# Editing an antibody Fv against an Ldh family oxidoreductase

The target was an Ldh family oxidoreductase, possibly a single domain of it.

Target sequence: MALESFKAQISLLLEEMVNQPEDQHEIQEQLREKLREMRAMGLPLPADLVELEKRLDDDFYAAGT

Starting Fv, numbered sequentially along each chain: VH: DVQLVESGGGLVQPGGSRKLSCAASGFTLDRTIMHWVRQAPEKGLEWVAYIIPGIDFGYYADTVKGRFTISRDNPKNTLFLQMTSLRSEDTAMYYCARQLQSRGRRQQALDVWGAGTTVTVSS VL: DIQLTQSPASLAVSLGQRVTISCRASESVYYDGKNFMQWYQQKPGQPPKLLIYAASNLQSGVPARFSGSGSGTDFSLNIHPVEEDDIAMYFCQQGLIPPFTFGGGTKLEIK

A model of the two together, with the target as the first chain:
Amino acid sequence: MALESFKAQISLLLEEMVNQPEDQHEIQEQLREKLREMRAMGLPLPADLVELEKRLDDDFYAAGT
Amino acid sequence: DVQLVESGGGLVQPGGSRKLSCAASGFTLDRTIMHWVRQAPEKGLEWVAYIIPGIDFGYYADTVKGRFTISRDNPKNTLFLQMTSLRSEDTAMYYCARQLQSRGRRQQALDVWGAGTTVTVSS
Amino acid sequence: DIQLTQSPASLAVSLGQRVTISCRASESVYYDGKNFMQWYQQKPGQPPKLLIYAASNLQSGVPARFSGSGSGTDFSLNIHPVEEDDIAMYFCQQGLIPPFTFGGGTKLEIK
Repeated sequence: MALESFKAQISLLLEEMVNQPEDQHEIQEQLREKLREMRAMGLPLPADLVELEKRLDDDFYAAGT
Repeated sequence: DVQLVESGGGLVQPGGSRKLSCAASGFTLDRTIMHWVRQAPEKGLEWVAYIIPGIDFGYYADTVKGRFTISRDNPKNTLFLQMTSLRSEDTAMYYCARQLQSRGRRQQALDVWGAGTTVTVSS
Repeated sequence: DIQLTQSPASLAVSLGQRVTISCRASESVYYDGKNFMQWYQQKPGQPPKLLIYAASNLQSGVPARFSGSGSGTDFSLNIHPVEEDDIAMYFCQQGLIPPFTFGGGTKLEIK
């Protein structure tokens, strides 16, 4: 229940980040907050979401790579 | 106008590797969520992976996780699927597909598909 | 992972009749006012073609005799009237939580 809700929210934020590039930094912060909420609730963070967390911390946005 | 063309398929031995390419035209990959979907002979469709542009985050089906890598080259407008440790159950037609992009948040649908490229894993 | 179960696996109908294809999800695909369910048509030797997105929205260029309905876990694709061009496989797909799984498919034939 809670894990599925977090996964859905993360998936939709990732899509929103692509569709609303003017809000990218705010949406990236929302993604970080969701991941922190998952950890704070004791929910296991799958390896894929750990990788997402690393990508967000690297501030990895590259135009035209 | 909008087109996706896959290449790089072929016959490969179990345990082998292969890199598929998907050339896009009529739109740019730099702001587009792209997917790989496969279809084994006489079977249904299986979602394989997608890549979120910008941060270039790839997410994979459990059946390929750790063996396949999705990536892209934006200057060449080309999507890739690097496959390693191939198994007989990876034998399929591989499609690349574009996620529908709209301010109405209808992005989860796959609106443009390539014709596919076949990978056959046989001993 | 969200499992999608399509029914029937195959059917044959006469031209002009109504066809209803079902897709049941193991978990709700409804979120924030939207149902994340798509329908695709696949003819032999071709890639899938998007028909319906977000449960009920008709993709551009798709004939109006196709429609989608449902919410939460139960969804339907409706074809009326059935034409010969509609002989194909039909797949549902959820787009809410990756992996974005597909249904097992429904084969439509004309008798």

Every structure and binding effect described here was predicted by computation, not measured.

## Round 1: VH F57R

The starting design served as the first template. VH F57, in CDR-H2, lay against target L14, D48, E51 and L52. With F57R, the predicted association with the target deteriorated sharply, and no reliable binding mode emerged. Although the acidic neighbours might have suited arginine, the leucines probably needed the broad nonpolar face of the ring.

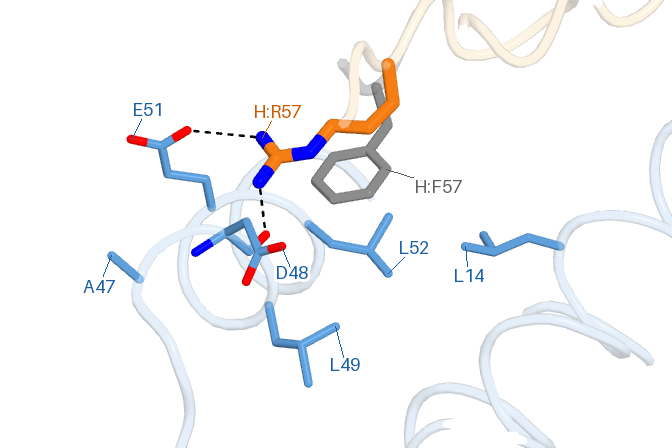
VH F57R near target L14, D48, E51 and L52, with the old side chain gray, the new one orange and target residues blue. Each close-up shows one of several predicted models, with close polar atoms joined by dashes; the text follows the consensus of the predictions, so the two can differ.

## Round 2: VH Y50R/VL L96I

VH Y50, in CDR-H2, grazed target S11 and L14, while VL L96, in CDR-L3, rested on target A8. On this prediction, the pair would leave binding about the same, so the template stayed. R50 formed a hydrogen bond to target S11 and a salt bridge with E15, and I96 reached target L12 as well as A8. The cost of drawing arginine out of water may have offset these gains.

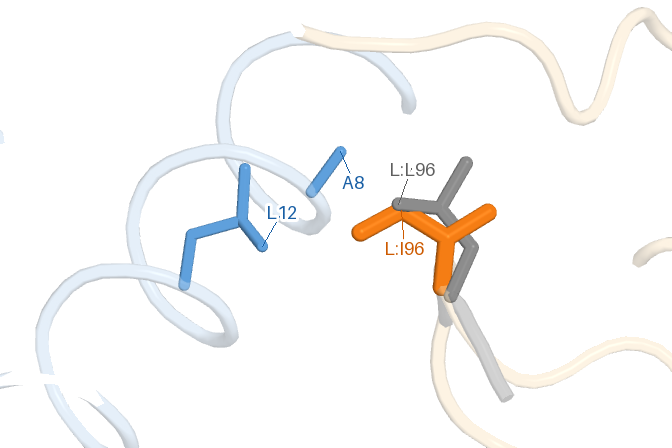
VL L96I beside target A8 and L12.

## Round 3: VH D56E

VH D56, in CDR-H2, only brushed target R55. Relative to the template, D56E barely altered the modelled association and was not kept. E56 remained at the edge of R55, preserving the negative charge. Elsewhere, VH R106 gained a salt bridge with target E15 and VH Q108 settled against that residue, without evident benefit.

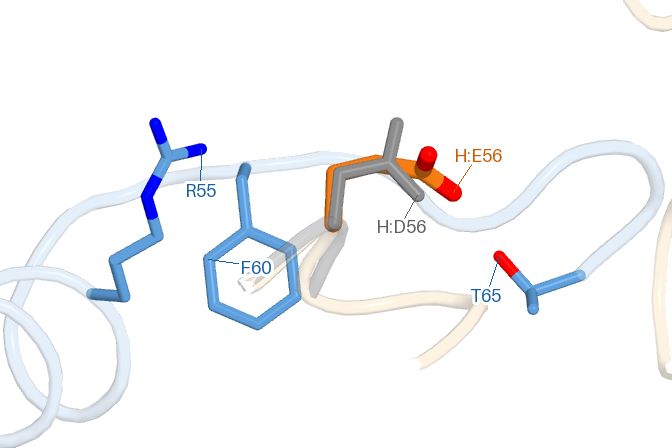
VH D56E with target R55, F60 and T65.

## Round 4: VH F57S/VL L96D

VH F57 covered the patch around target L14 and L52, and VL L96 met target A8. With both swaps, the computed association seemed to deteriorate greatly. The variant could not be placed with confidence. Serine removed most of a hydrophobic side chain and aspartate put charge at a nonpolar contact, so either could have been responsible.

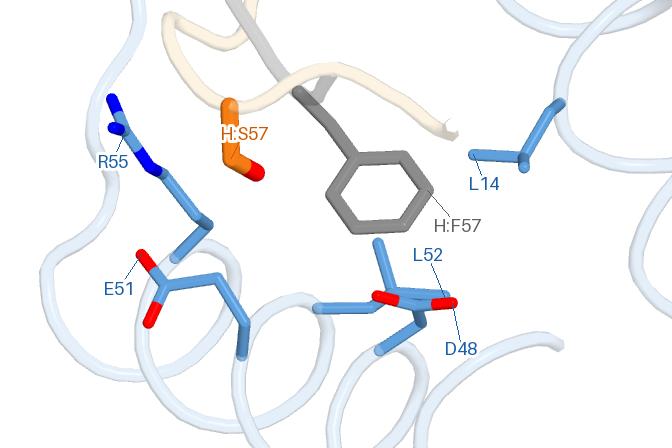
VH F57S laid onto the template's pose, with target L14, D48, E51, L52 and R55.

## Round 5: VH P53R/R105I and VL Y31H

VH P53 (CDR-H2) sat against target V18, VH R105 (CDR-H3) skimmed target E16, and VL Y31 (CDR-L1) leaned on target Q9 and L12. The prediction was that these swaps would make binding much weaker. No dependable pose was found. A long, charged residue in place of a compact proline was a plausible cause, but the swaps were not separated.

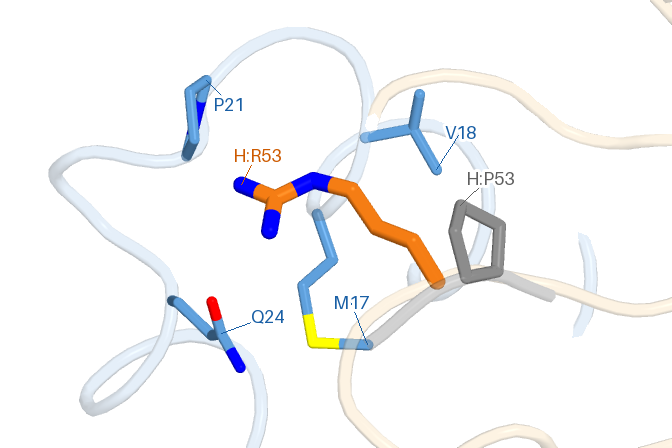
VH P53R with target M17, V18, P21 and Q24.

## Round 6: VH I33L/D56N

VH I33, in CDR-H1, contacted target E15 and V18, and VH D56 lay at the fringe of target R55. Relative to the template, the pair weakened the predicted association. The binding mode became uncertain. Leucine moved the side-chain branch point and asparagine removed a charge, and either might have mattered.

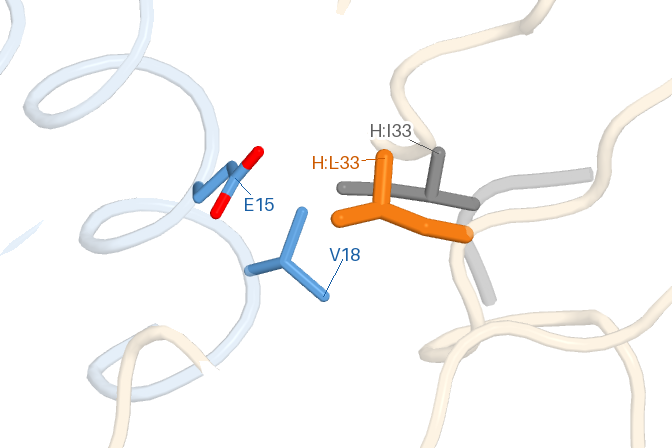
VH I33L next to target E15 and V18.

## Round 7: VH Q107P

VH Q107, in CDR-H3, lay against target E15. With Q107P, the modelled association seemed to hold, and the template was unchanged. P107 made only a glancing contact with E15, suggesting that the glutamine had contributed little.

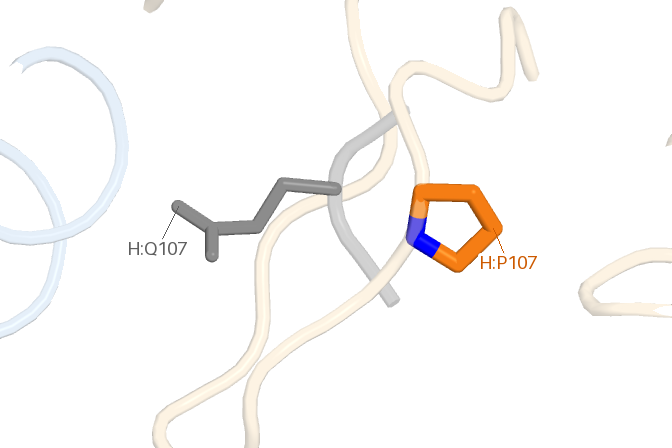
VH Q107P, with the old binder laid onto the new pose and no target residue close enough to draw.

## Round 8: VH L29F/Q107S

VH L29, in CDR-H1, had no persistent contact with the target, while VH Q107 met target E15. On this prediction, the pair would make binding stronger, and it became the template. F29 also lacked a steady contact and S107 scarcely reached E15, but VH Q108 gained a hydrogen bond to target S11. The benefit may have come indirectly, through loop shape, and neither swap could be credited alone.

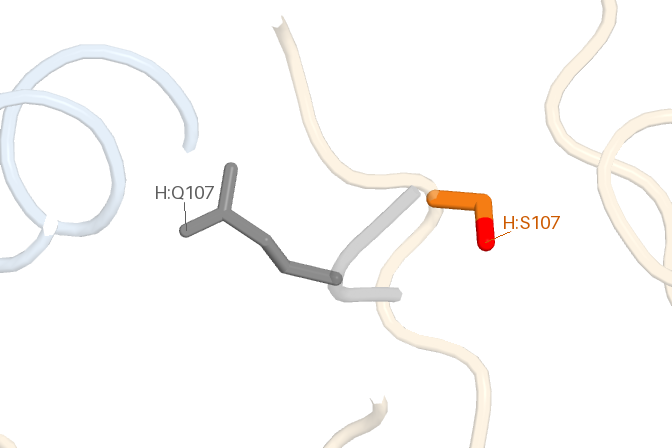
VH Q107S, with the old binder laid onto the new pose and no target residue within drawing range.

## Round 9: VH I52T/P53A and VL P98V

In CDR-H2, VH I52 touched target L14 and VH P53 touched target V18. VL P98, in CDR-L3, rested on target S11. Against the new template, these swaps greatly weakened the computed association. No trustworthy pose remained. Removing both prolines may have loosened the loops, while threonine brought a hydroxyl to a hydrophobic contact.

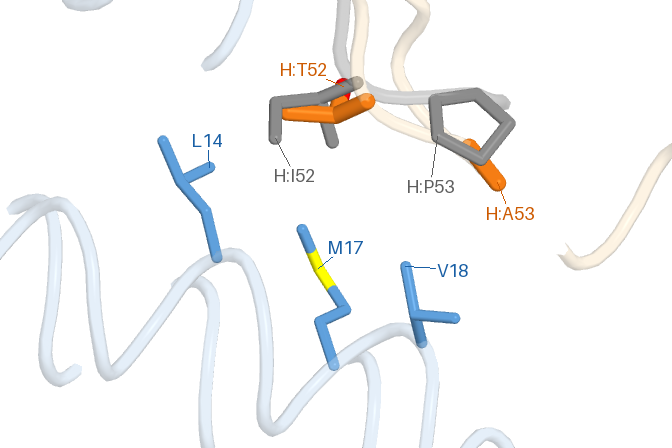
VH I52T/P53A with target L14, M17 and V18.

## Round 10: VH Y50F/D56E

VH Y50 lightly touched target S11 and L14, and VH D56 now had a backbone hydrogen bond with target R55. With Y50F/D56E, the predicted association seemed to hold, so the template stayed. F50 had no lasting target contact, E56 kept the hydrogen bond, and VL I97 lost touch with target A8. The tyrosine hydroxyl appeared dispensable, and glutamate again seemed an adequate substitute for aspartate.

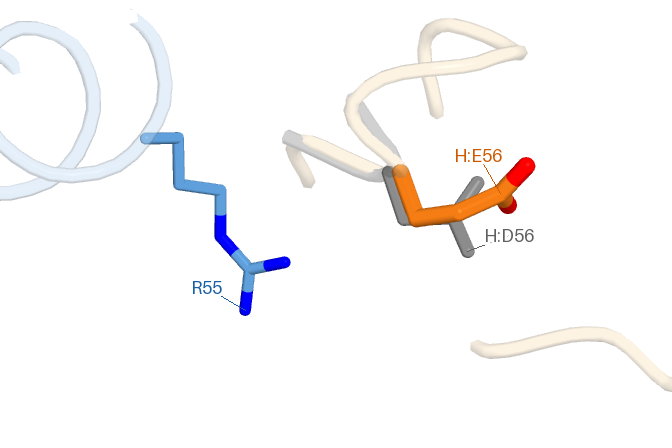
VH D56E beside target R55.

## Round 11: VH Q108N

VH Q108, in CDR-H3, formed hydrogen bonds with target S11 and E15. By this prediction, Q108N would make binding essentially no different, and it was not adopted. The shorter amide kept the bond to E15 and lost the one to S11, suggesting that the E15 bond sufficed in this template.

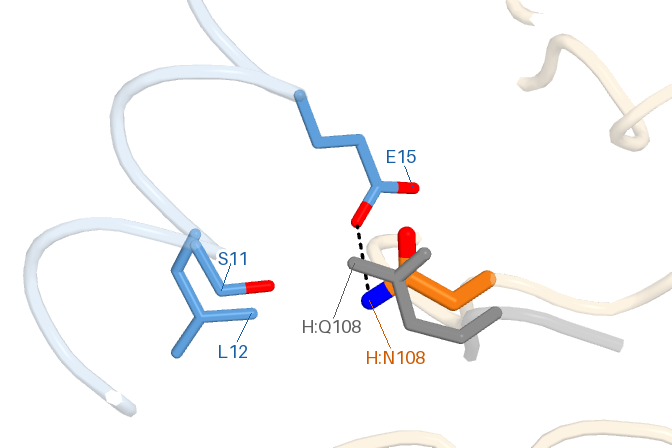
VH Q108N with target S11, L12 and E15.

## Round 12: VH I33L/D56Y

VH I33 lay against target E15 and V18, and VH D56 had its backbone hydrogen bond with target R55. Relative to the template, the pair weakened the modelled association. L33 kept the same partners, whereas Y56 lost the hydrogen bond and only grazed R55. That pointed toward position 56, but I33L was shared with round 6 and could not be cleared.

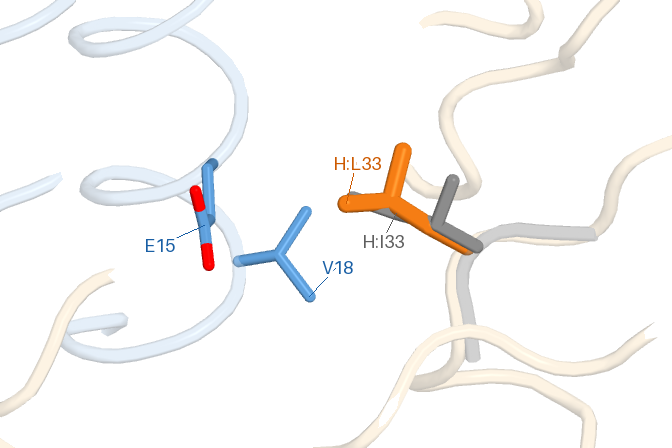
VH I33L against target E15 and V18.

## Round 13: VH D30S

VH D30, in CDR-H1, made no sustained contact with the target. With D30S, the computed association seemed to hold, and the template was retained. S30 made no steady contact either, consistent with a position outside the interface.

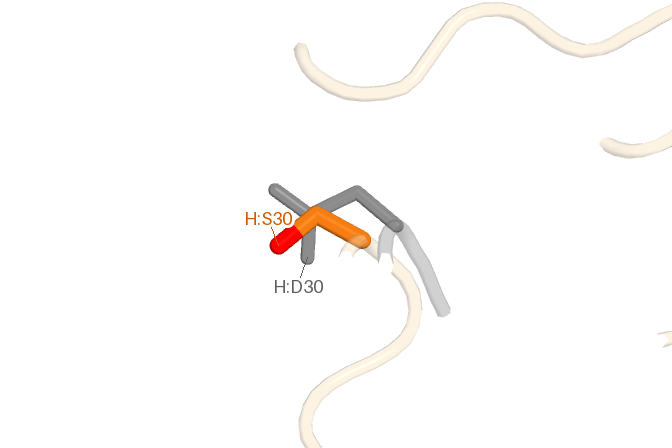
VH D30S, with no target residue near enough to be shown.

## Round 14: VH D56T

VH D56 was linked to target R55 by a backbone hydrogen bond. On this prediction, D56T alone would make binding far weaker. The complex no longer had a well-defined pose. Only glutamate had been tolerated here, so a negative charge near R55 may have mattered. Threonine's branching close to the backbone could also have strained the loop.

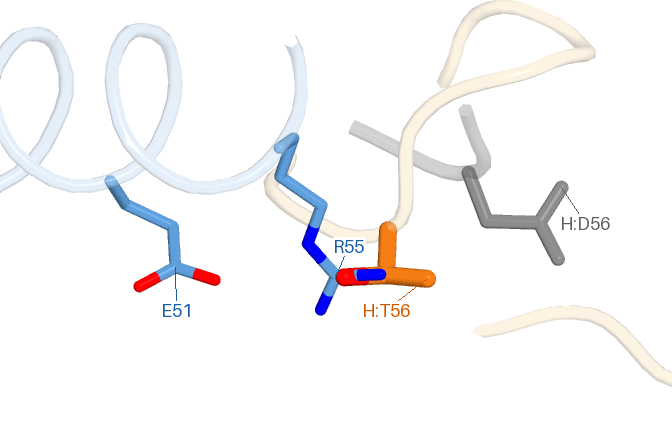
VH D56T laid onto the template's pose, with target E51 and R55.

## Round 15: VH I52V/Q99K/R105Q

VH I52 rested on target L14. In CDR-H3, VH Q99 formed a hydrogen bond with target E15, and VH R105 just reached the same residue. Relative to the template, the swaps strengthened the predicted association, and all were carried forward.

V52 kept the L14 contact, Q105 stayed marginal to E15, and K99 lay along E15 and formed a salt bridge with it. VH Q108 lost its bond to target S11. The new charge pair was the likeliest source of the gain, though Q99K was never tested alone.

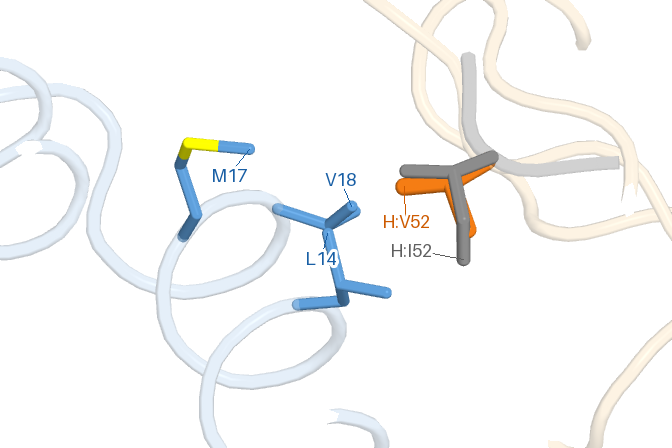
VH I52V with target L14, M17 and V18.

## Round 16: VH Q108N

In this template, VH Q108 had a hydrogen bond to target E15 but none to S11. With Q108N, the modelled association seemed to deteriorate severely. N108 only skimmed S11 and E15, and VH I33 lost its E15 contact. VH R106 moved against E15 and VH S107 gained a backbone hydrogen bond to it, evidently without compensating.

The same swap had been neutral in round 11, when asparagine still bonded to E15. The intervening swaps may have shifted the local geometry so that only the longer glutamine could reach.

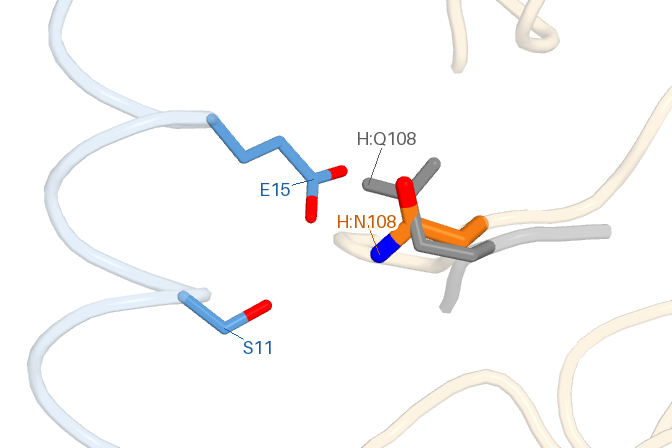
VH Q108N near target S11 and E15.

## Round 17: VL L96I

VL L96 sat against target A8. On this prediction, L96I would make binding stronger, and it became the template. I96 touched target A8 and L12 and made a backbone hydrogen bond with S11. New contacts joined VH Y59 to target L49, VH R106 to target E15 and VL E27 to target E4. Meanwhile, VH I33 lost target E15 and VL Y31 lost target L12.

Isoleucine's branching probably fitted this face of the helix better. The swap had also reached L12 in round 2, where VH Y50R or the earlier template may have masked its benefit.

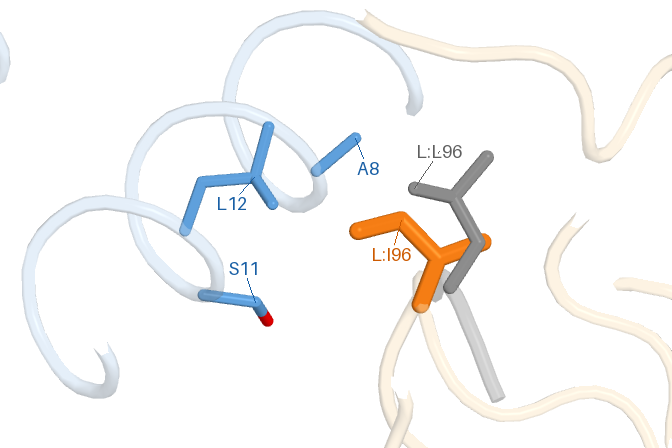
VL L96I with target A8, S11 and L12.

## The final design

The best design overall carried VH L29F/I52V/Q99K/R105Q/Q107S and VL L96I. It was predicted to bind far better than the start, with a confidently modelled interface.

Final sequence: VH: DVQLVESGGGLVQPGGSRKLSCAASGFTFDRTIMHWVRQAPEKGLEWVAYIVPGIDFGYYADTVKGRFTISRDNPKNTLFLQMTSLRSEDTAMYYCARKLQSRGQRSQALDVWGAGTTVTVSS VL: DIQLTQSPASLAVSLGQRVTISCRASESVYYDGKNFMQWYQQKPGQPPKLLIYAASNLQSGVPARFSGSGSGTDFSLNIHPVEEDDIAMYFCQQGIIPPFTFGGGTKLEIK

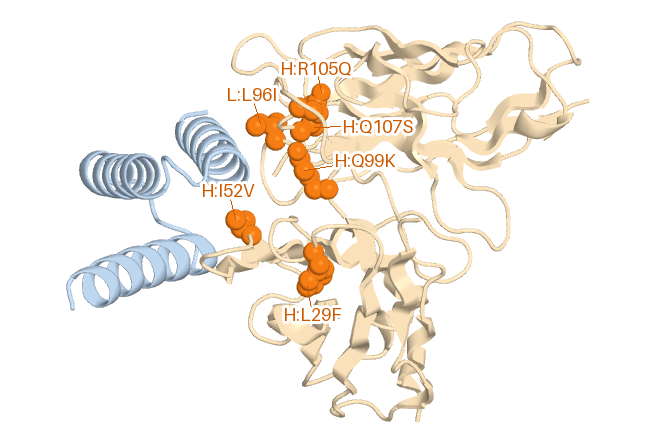
The final complex, with the target pale blue, the binder pale orange and side chains that differ from the start as orange spheres.

## What this target wants from a binder

The predictions favored nonpolar cover along the target helix running from E4 to V18. VL I96, I97 and F36 covered the stretch around target A8 and L12, with isoleucine preferred over leucine at VL 96 in the last template. VH V52, P53, I55 and I33 covered target L14, M17 and V18. The aromatic VH F57 bridged target L14 and L52, with VH Y59 alongside on target D48 and L49.

Among polar contacts, the predictions favored a design offering target E15 both a lysine at VH 99 and a glutamine at VH 108. They also favored an acidic residue at VH 56, near target R55. The salt bridge from VH K65 to target D48 was present at both start and finish, but was never tested. VH 30, 50 and 107 tolerated the swaps tried.

The predictions argued against arginine at VH 57, threonine at VH 56, and shortening VH Q108 in the lysine-bearing template. Replacing VH I33 or P53, changing VL Y31 or P98, or putting an acid at VL 96 looked risky, though each was tried only in combination. Extra salt bridges to target E15 did not always improve predicted binding, and a swap that was neutral in one template needed rechecking in the next.